# Side-chain variation in a minibinder against dephospho-CoA kinase

Dephospho-CoA kinase catalyses the last step of coenzyme A biosynthesis. The site considered here is mostly helical, with many acidic side chains alongside aliphatic and aromatic ones, and the design set against it is a helical minibinder of 94 residues. All structures and binding effects described below are predicted by computation rather than measured in a laboratory.

Target sequence, possibly one domain of the protein: MTQMHPHSSIQENDMTTQDMTQEARHAAALEKYLAESPQLKEEIKNLSVDDQRDQIQWAFEDEAESQGYQPWELTLKYTSTPEEFEAARLALHKEAAEVLGVDWDDYCEMNDLVV

Starting binder sequence: SAENAREVFDLAAALIRDQRAQAKALEPGSPDARLRLEIARKLSVVAVYLRLYKGEGGEKRAIRQLEKLRDGLPPSEYKVAAAAQELVEILQRP

Folding the sequences together gives this model.
Amino acid sequence: MTQMHPHSSIQENDMTTQDMTQEARHAAALEKYLAESPQLKEEIKNLSVDDQRDQIQWAFEDEAESQGYQPWELTLKYTSTPEEFEAARLALHKEAAEVLGVDWDDYCEMNDLVV
Amino acid sequence: SAENAREVFDLAAALIRDQRAQAKALEPGSPDARLRLEIARKLSVVAVYLRLYKGEGGEKRAIRQLEKLRDGLPPSEYKVAAAAQELVEILQRP
């Protein structure tokens, strides 16, 4: 008697909620950015879906730079209230400093953060 | 892969520390000191993408940011541009 089922399927490790939230948050930010950018929308409308995504991402990154933000900061700005944005931005910078092993004061100087 | 992302993260962190140390040795606010800090800032974006957007999505975004850094540097910064390219190549391994 032979059992063909892989009965020992172990639950896959879930994607972290952080990873799903950041990706979904970024997609929402790009959607809002494109809706506010009718010239860009017209310029890319005949491109493939993948090429449209690349062009939107590029323009979004250029917009972030023009505002003095890193791309993930602009993502937060588009997807948060002003109060939520400042809190979430600070929390992410603190997490980045921790994972990079950079002292907080040095990190703030590097990023021109005033706390 | 997770291994490639970890390797690039560690190398980016080391480059950030090096650029910060160079900035501290320079006249505060000088053009060269500001350039050191701007390179470090752009590398921190790469690190954030690798840490917070784990998996293929984070790696693709990190590659894009490294390519922008590489291509946006003045010719005198060829060593930093080469380092950025090396990080791209590590991330592009299967």

Every mutation is made in the binder, on the best design so far, and only improvements are carried forward.

## Ala13→Ile and Leu52→Tyr

Ala13, in the binder's first helix, grazes target Leu100, while Leu52, in the second, rests on target Leu92. Together, the mutations are predicted to weaken affinity.

Ile13 sits against Leu100, and Tyr52 exchanges Leu92 for a hydrogen bond to target Glu95. Binder Phe9 and Ile16 both lose Leu100, which suggests crowding by isoleucine, although neither mutation is tested alone.

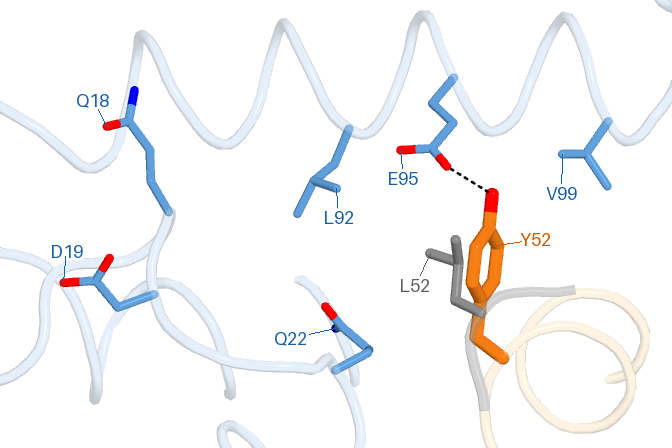
Leu52→Tyr near target Leu92 and Glu95, with the old side chain gray, the new one orange and target residues blue. The close-ups each come from a single predicted structure, whose polar contacts are dashed; a bond that most other predictions lack is treated as absent in the text.

## Arg51→Glu and Tyr53→Ala

Arg51, in the second helix, touches target Val99, and the loop residue Tyr53 lies across target Gln22, Glu23 and His26. Set against the best design so far, this variant is modelled as a roughly equivalent binder.

Glu51 still touches Val99, while Ala53 retains only Gln22. Neither the positive charge nor the ring appears essential, unless their effects cancel.

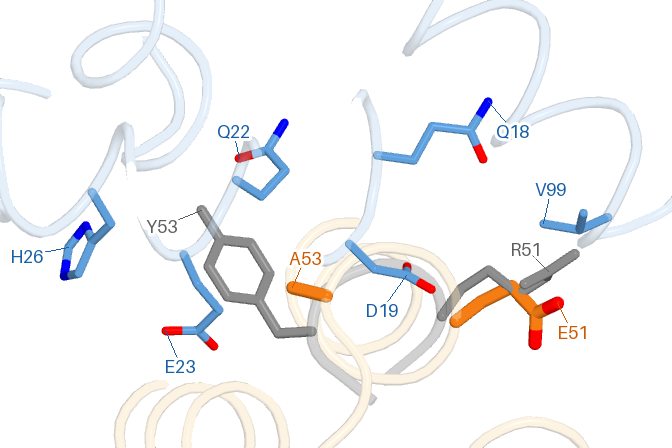
Arg51→Glu and Tyr53→Ala with target Gln22, Glu23, His26 and Val99.

## Gln65→Tyr

Gln65, in the third helix, hydrogen-bonds to target Glu61. The prediction for tyrosine is essentially no change from the best design so far.

The ring meets target Pro71 instead, so a nonpolar contact may compensate for the lost polar one.

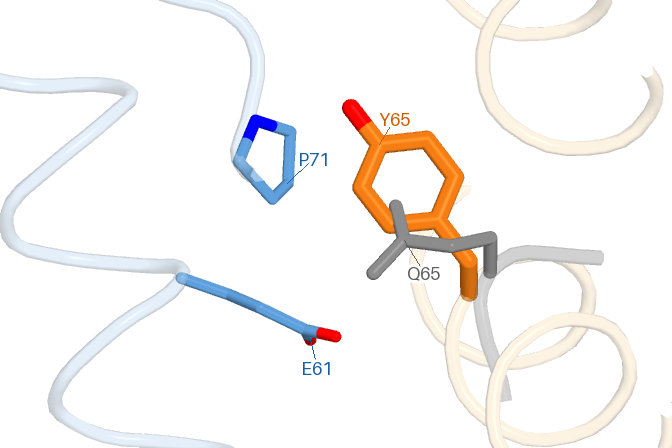
Gln65→Tyr with target Glu61 and Pro71.

## Val45→Glu and Leu52→Asn

In the second helix, Val45 lies against target Gln70 and Pro71, and Leu52 against target Leu92. This form of the binder is expected to grip the target far less tightly.

No reliable bound arrangement emerges, so new contacts cannot be assigned. Polar groups at two hydrophobic contacts plausibly make binding costly, because they must shed water.

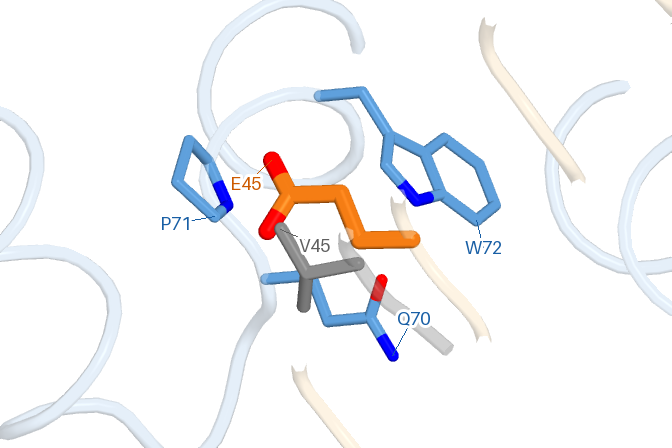
Val45→Glu with target Gln70, Pro71 and Trp72.

## Arg41→Leu

Arg41, in the second helix, contacts target Asn111. Leucine here is predicted to weaken affinity greatly.

The binder can no longer be placed with confidence. One contact hardly explains so large a loss, but arginine's reach and charge may suit this acidic region.

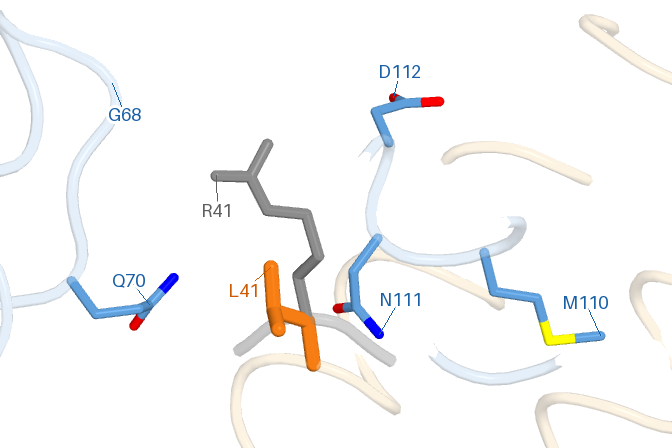
Arg41→Leu with target Met110, Asn111 and Asp112.

## Arg41→Thr

The same arginine beside target Asn111 now becomes a short, polar residue. Compared with the best design so far, the variant is a much weaker binder in the model.

Its position on the target is again uncertain. Polarity alone seems insufficient, though these designs do not separate length from charge.

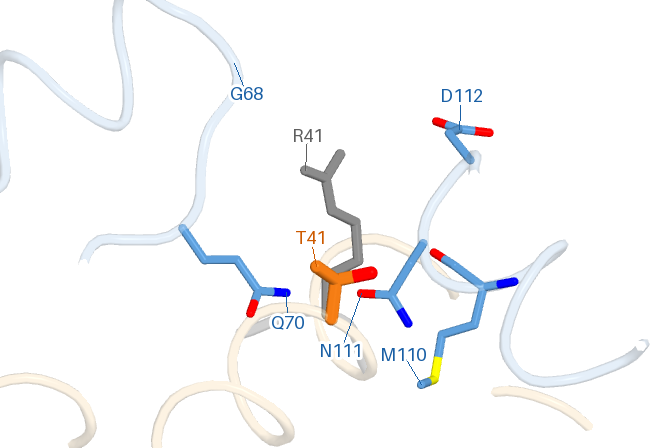
Arg41→Thr, overlaid on the earlier design's pose, with target Met110, Asn111 and Asp112.

## Arg51→Tyr

Arg51, which touches target Val99, is replaced by an aromatic residue. The computed result is a large improvement on the best design so far, and Tyr51 is carried forward.

Tyrosine keeps Val99 and both lies against and hydrogen-bonds to target Glu95. A rigid ring with a polar tip probably suits these adjacent nonpolar and acidic surfaces. Elsewhere, binder Leu37, Tyr49 and Leu52 gain contacts with target Glu109, Glu61 and Trp72, respectively.

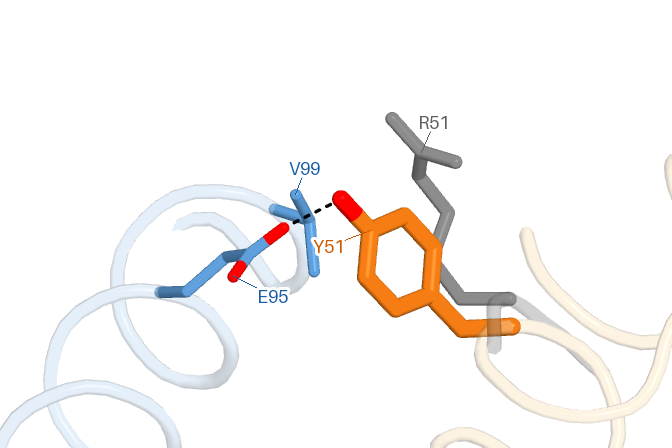
Arg51→Tyr with target Glu95 and Val99.

## Arg64→His

Arg64, in the third helix, leans on target Trp58 and forms a salt bridge with target Glu61. The histidine form is predicted to grip more tightly, and it becomes the best design so far.

His64 gives up the salt bridge but stays against Trp58 and adds a hydrogen bond to it. A compact polar ring may fit the tryptophan better than a flexible chain does.

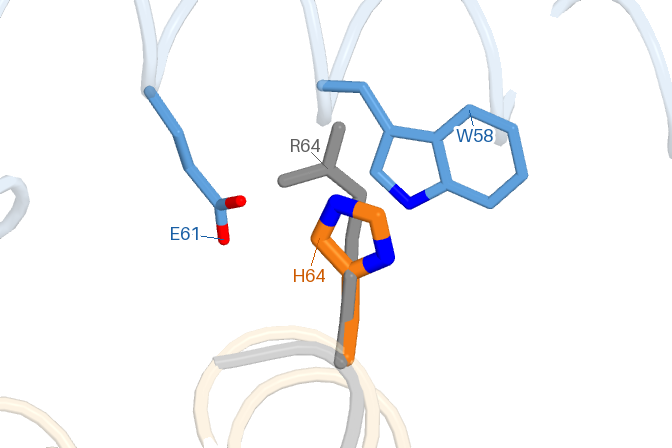
Arg64→His with target Trp58 and Glu61.

## His64→Leu and Lys68→Arg

His64 engages target Trp58, while Lys68, one turn along, pairs with target Asp62 and Glu65. The two mutations sharply weaken predicted affinity.

Leu64 leaves Trp58 for target Gln57. Arg68 keeps both salt bridges, adds one to target Glu61 and reaches Trp58, so extra contacts do not guarantee a gain. Losing histidine may be costly, as may the approach of binder Lys60 to the similarly charged target Arg53, but the mutations' effects cannot be separated.

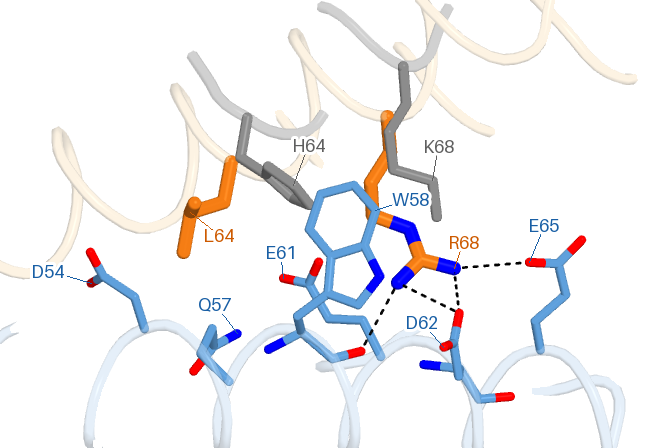
His64→Leu and Lys68→Arg with target Gln57, Trp58, Glu61, Asp62 and Glu65.

## Leu52→Gln

Leu52 now touches both Trp72 and Leu92 of the target. Against the best design so far, the glutamine variant is computed to be a weaker binder.

Gln52 keeps Trp72 and hydrogen-bonds to target Gln22, but loses Leu92. The new bond apparently does not repay the lost hydrophobic packing.

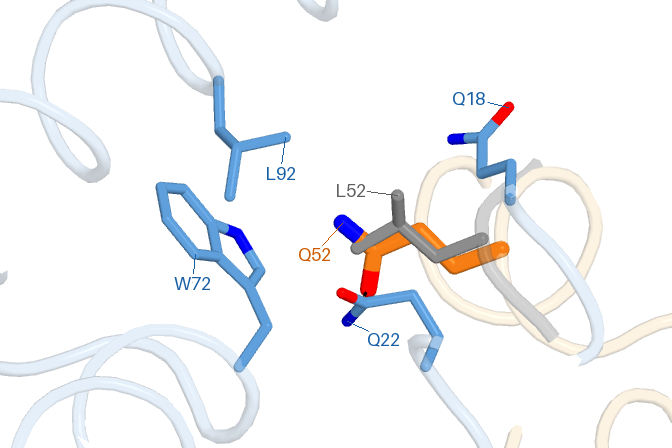
Leu52→Gln with target Gln22, Trp72 and Leu92.

## His64→Lys

His64, the hydrogen-bond partner of target Trp58, is here changed alone. The prediction is a large regression from the best design so far.

Lys64 touches Trp58 without the hydrogen bond, and binder Tyr49 no longer rests against target Glu61. These losses may contribute, but they do not explain the size of the drop, since arginine also lacks both contacts at a smaller cost.

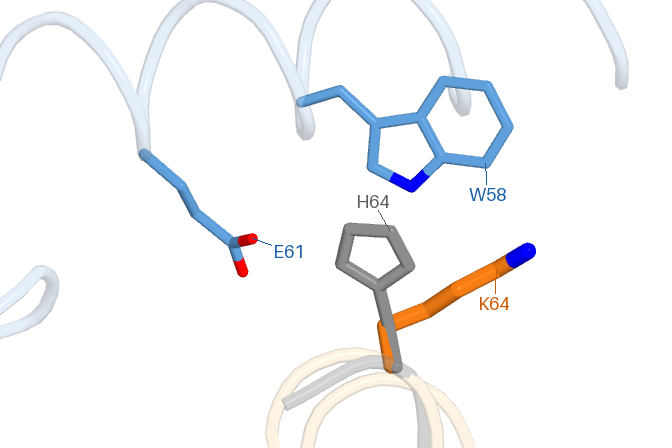
His64→Lys with target Trp58 and Glu61.

## Val45→Ser and Leu52→Ile

Val45 covers target Gln70 and Pro71, and Leu52 spans target Trp72 and Leu92. This form is expected to hold the target less tightly.

Ile52 keeps both partners and adds target Gln22, whereas Ser45 loses Pro71. Reduced packing at the proline is a plausible cause, but isoleucine's shape could also matter, and binder His64 loses its hydrogen bond as well.

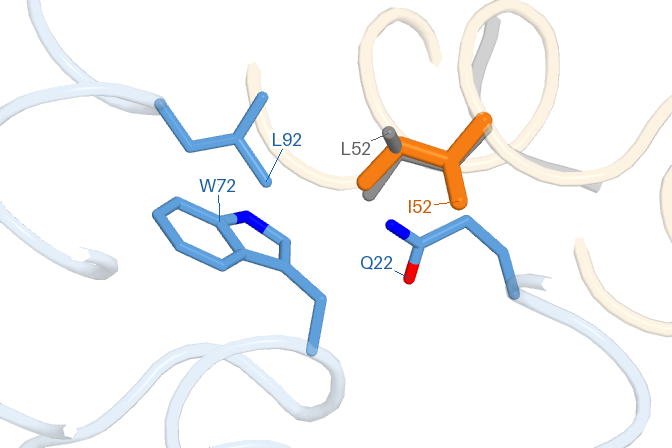
Leu52→Ile with target Gln22, Trp72 and Leu92.

## Arg20→Ile and Val48→Met

Arg20, in the first helix, forms salt bridges with target Asp106 and Glu109 and touches Met110. Val48, in the second, contacts target Trp72. The pair improves predicted affinity, and both mutations are carried forward.

Ile20 lies against target Val102 and Asp106, Met48 reaches target Ala96 as well as Trp72, and binder Lys24 now meets Asp106. Broader hydrophobic contact seems to outweigh the lost salt bridges, though neither mutation can be credited alone.

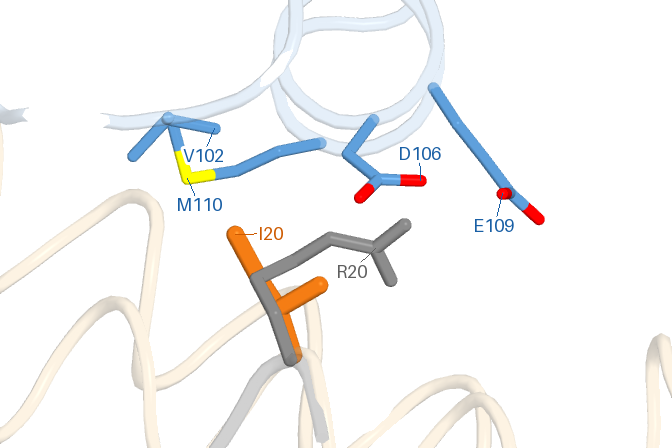
Arg20→Ile with target Val102, Asp106, Glu109 and Met110.

## Tyr49→Phe

Tyr49, in the second helix, rests on target Glu61 and Pro71 and hydrogen-bonds to Gln57 and Glu61. Beside the best design so far, the variant is modelled as a comparable binder.

Phe49 preserves the packing without either bond, suggesting that the hydroxyl adds little.

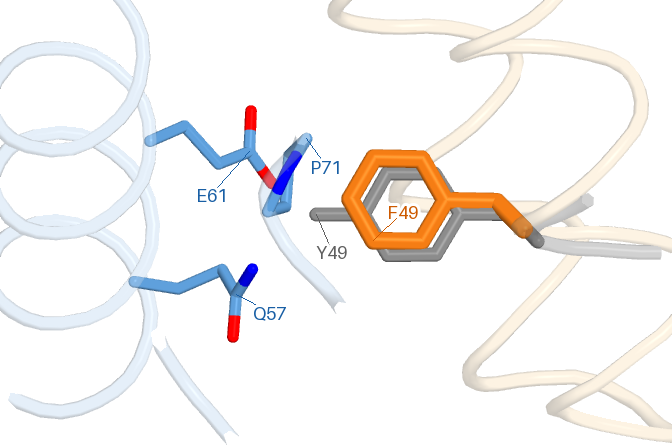
Tyr49→Phe with target Gln57, Glu61 and Pro71.

## Glu38→Lys and Lys60→Arg

Glu38, in the second helix, has no lasting target partner, while Lys60, in the third, pairs with target Asp54. The computed outcome is no clear change from the best design so far.

Lys38 remains unengaged, and Arg60 trades the salt bridge for a place near target Arg53. New hydrogen bonds elsewhere, including binder Arg61 to target Gln57, may offset any repulsion.

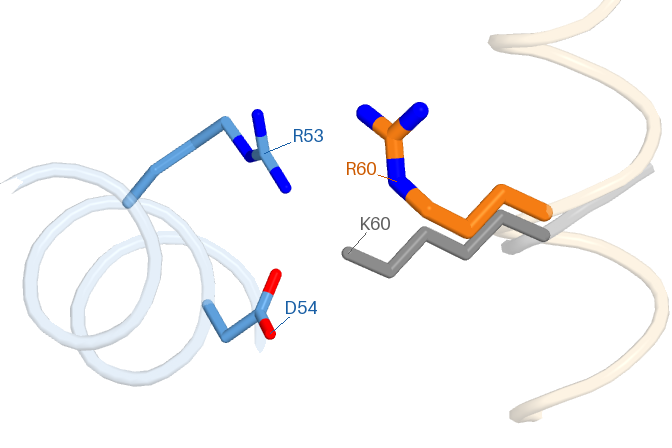
Lys60→Arg with target Arg53 and Asp54.

## Ser44→Asn and His64→Arg

Ser44, in the second helix, hydrogen-bonds to target Gln70, as His64 does to target Trp58. This form is predicted to grip about as tightly.

Asn44 keeps Gln70, bonds to target Asn111 and touches Met110, while Arg64 contacts Trp58 without a hydrogen bond. Given the earlier preference for histidine, a gain at position 44 may balance a loss at 64.

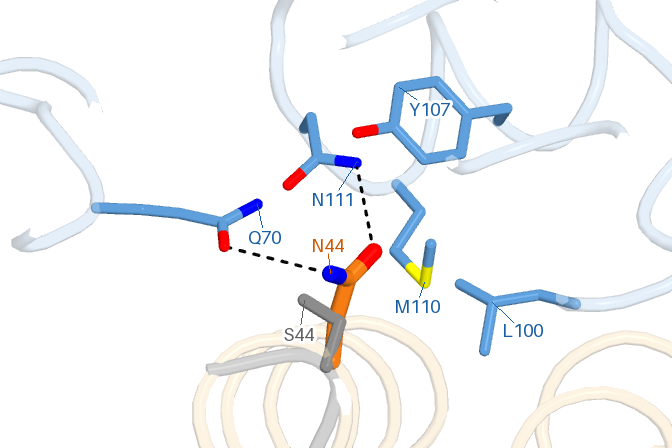
Ser44→Asn with target Gln70, Met110 and Asn111.

## Tyr53→Phe

Tyr53 reaches from its loop to target Gln22, Glu23 and His26. Removing its hydroxyl leaves predicted affinity about as it is.

Phe53 keeps the same partners, and the result agrees with the tolerance suggested earlier by alanine.

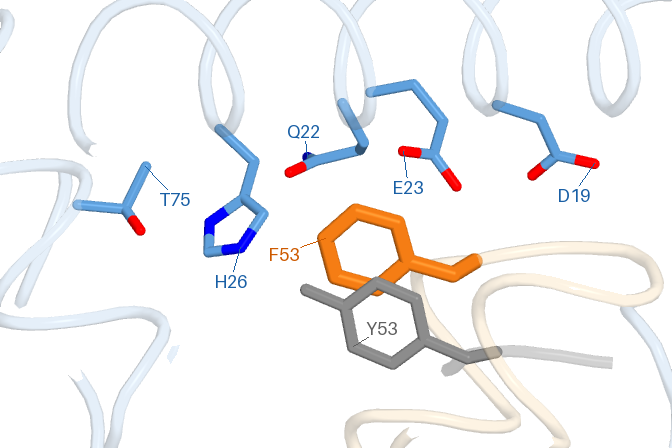
Tyr53→Phe with target Gln22, Glu23 and His26.

## Ala47→Gln and Leu52→Val

Ala47, in the second helix, now only brushes target Leu100, while Leu52 contacts target Trp72 and Leu92. Relative to the best design so far, this variant is predicted to be a far weaker binder.

Gln47 presses against Leu100, which loses its contacts with binder Ala13, Ile16 and Arg17. Val52 leaves its partners for target Ile10 and Gln22. Crowding at position 47, insufficient reach at 52, or both could be responsible.

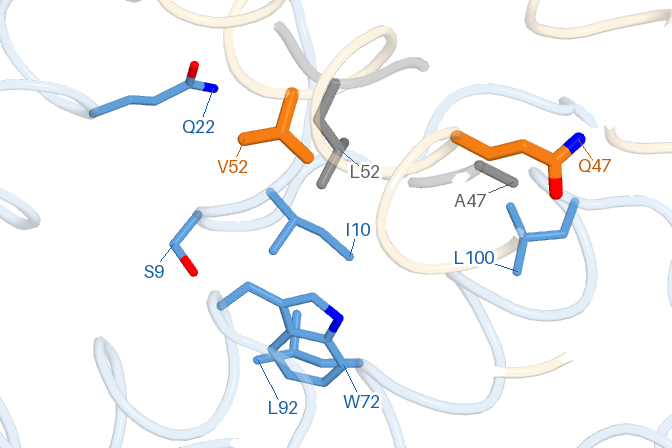
Ala47→Gln and Leu52→Val with target Ile10, Gln22, Trp72, Leu92 and Leu100.

## The resulting design and the target's preferences

The best design overall carries Arg20→Ile, Val48→Met, Arg51→Tyr and Arg64→His. It is predicted to bind far better than the starting design, and its interface is modelled with confidence.

Final binder sequence: SAENAREVFDLAAALIRDQIAQAKALEPGSPDARLRLEIARKLSVVAMYLYLYKGEGGEKRAIHQLEKLRDGLPPSEYKVAAAAQELVEILQRP

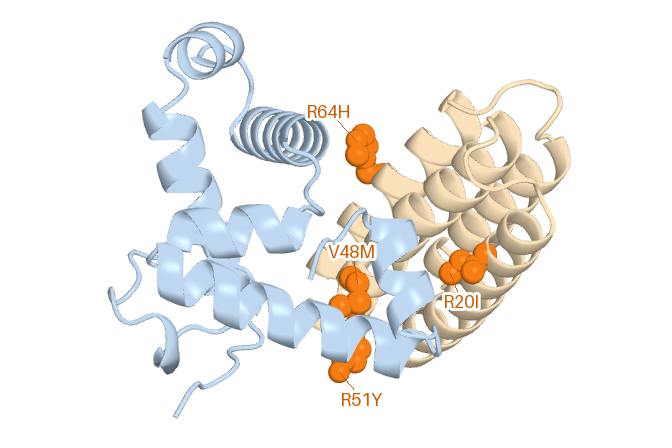
The final complex, with the target pale blue, the binder pale orange and the side chains that differ from the start as orange spheres.

The predictions favor a largely hydrophobic face on the binder's second helix: valine at 45 against target Pro71, leucine at 52 against target Trp72 and Leu92, and, most clearly, tyrosine at 51 against target Glu95 and Val99. Binder Met48 and Ile20 are favored as a pair. Around this face, the models prefer arginine at 41 and histidine at 64, the latter beside target Trp58. Binder positions 38, 53, 60 and 65 appear more tolerant, and the ring at 49 needs no hydroxyl.

The predictions argue against polar replacements at 45 and 52, shorter neutral residues at 41, and lysine at 64. With less certainty, because these mutations come paired with others, they also disfavor leucine at 64 and added bulk at 13 or 47 beside target Leu100. Although the site is acidic, well-fitted packing appears to count for more than additional salt bridges.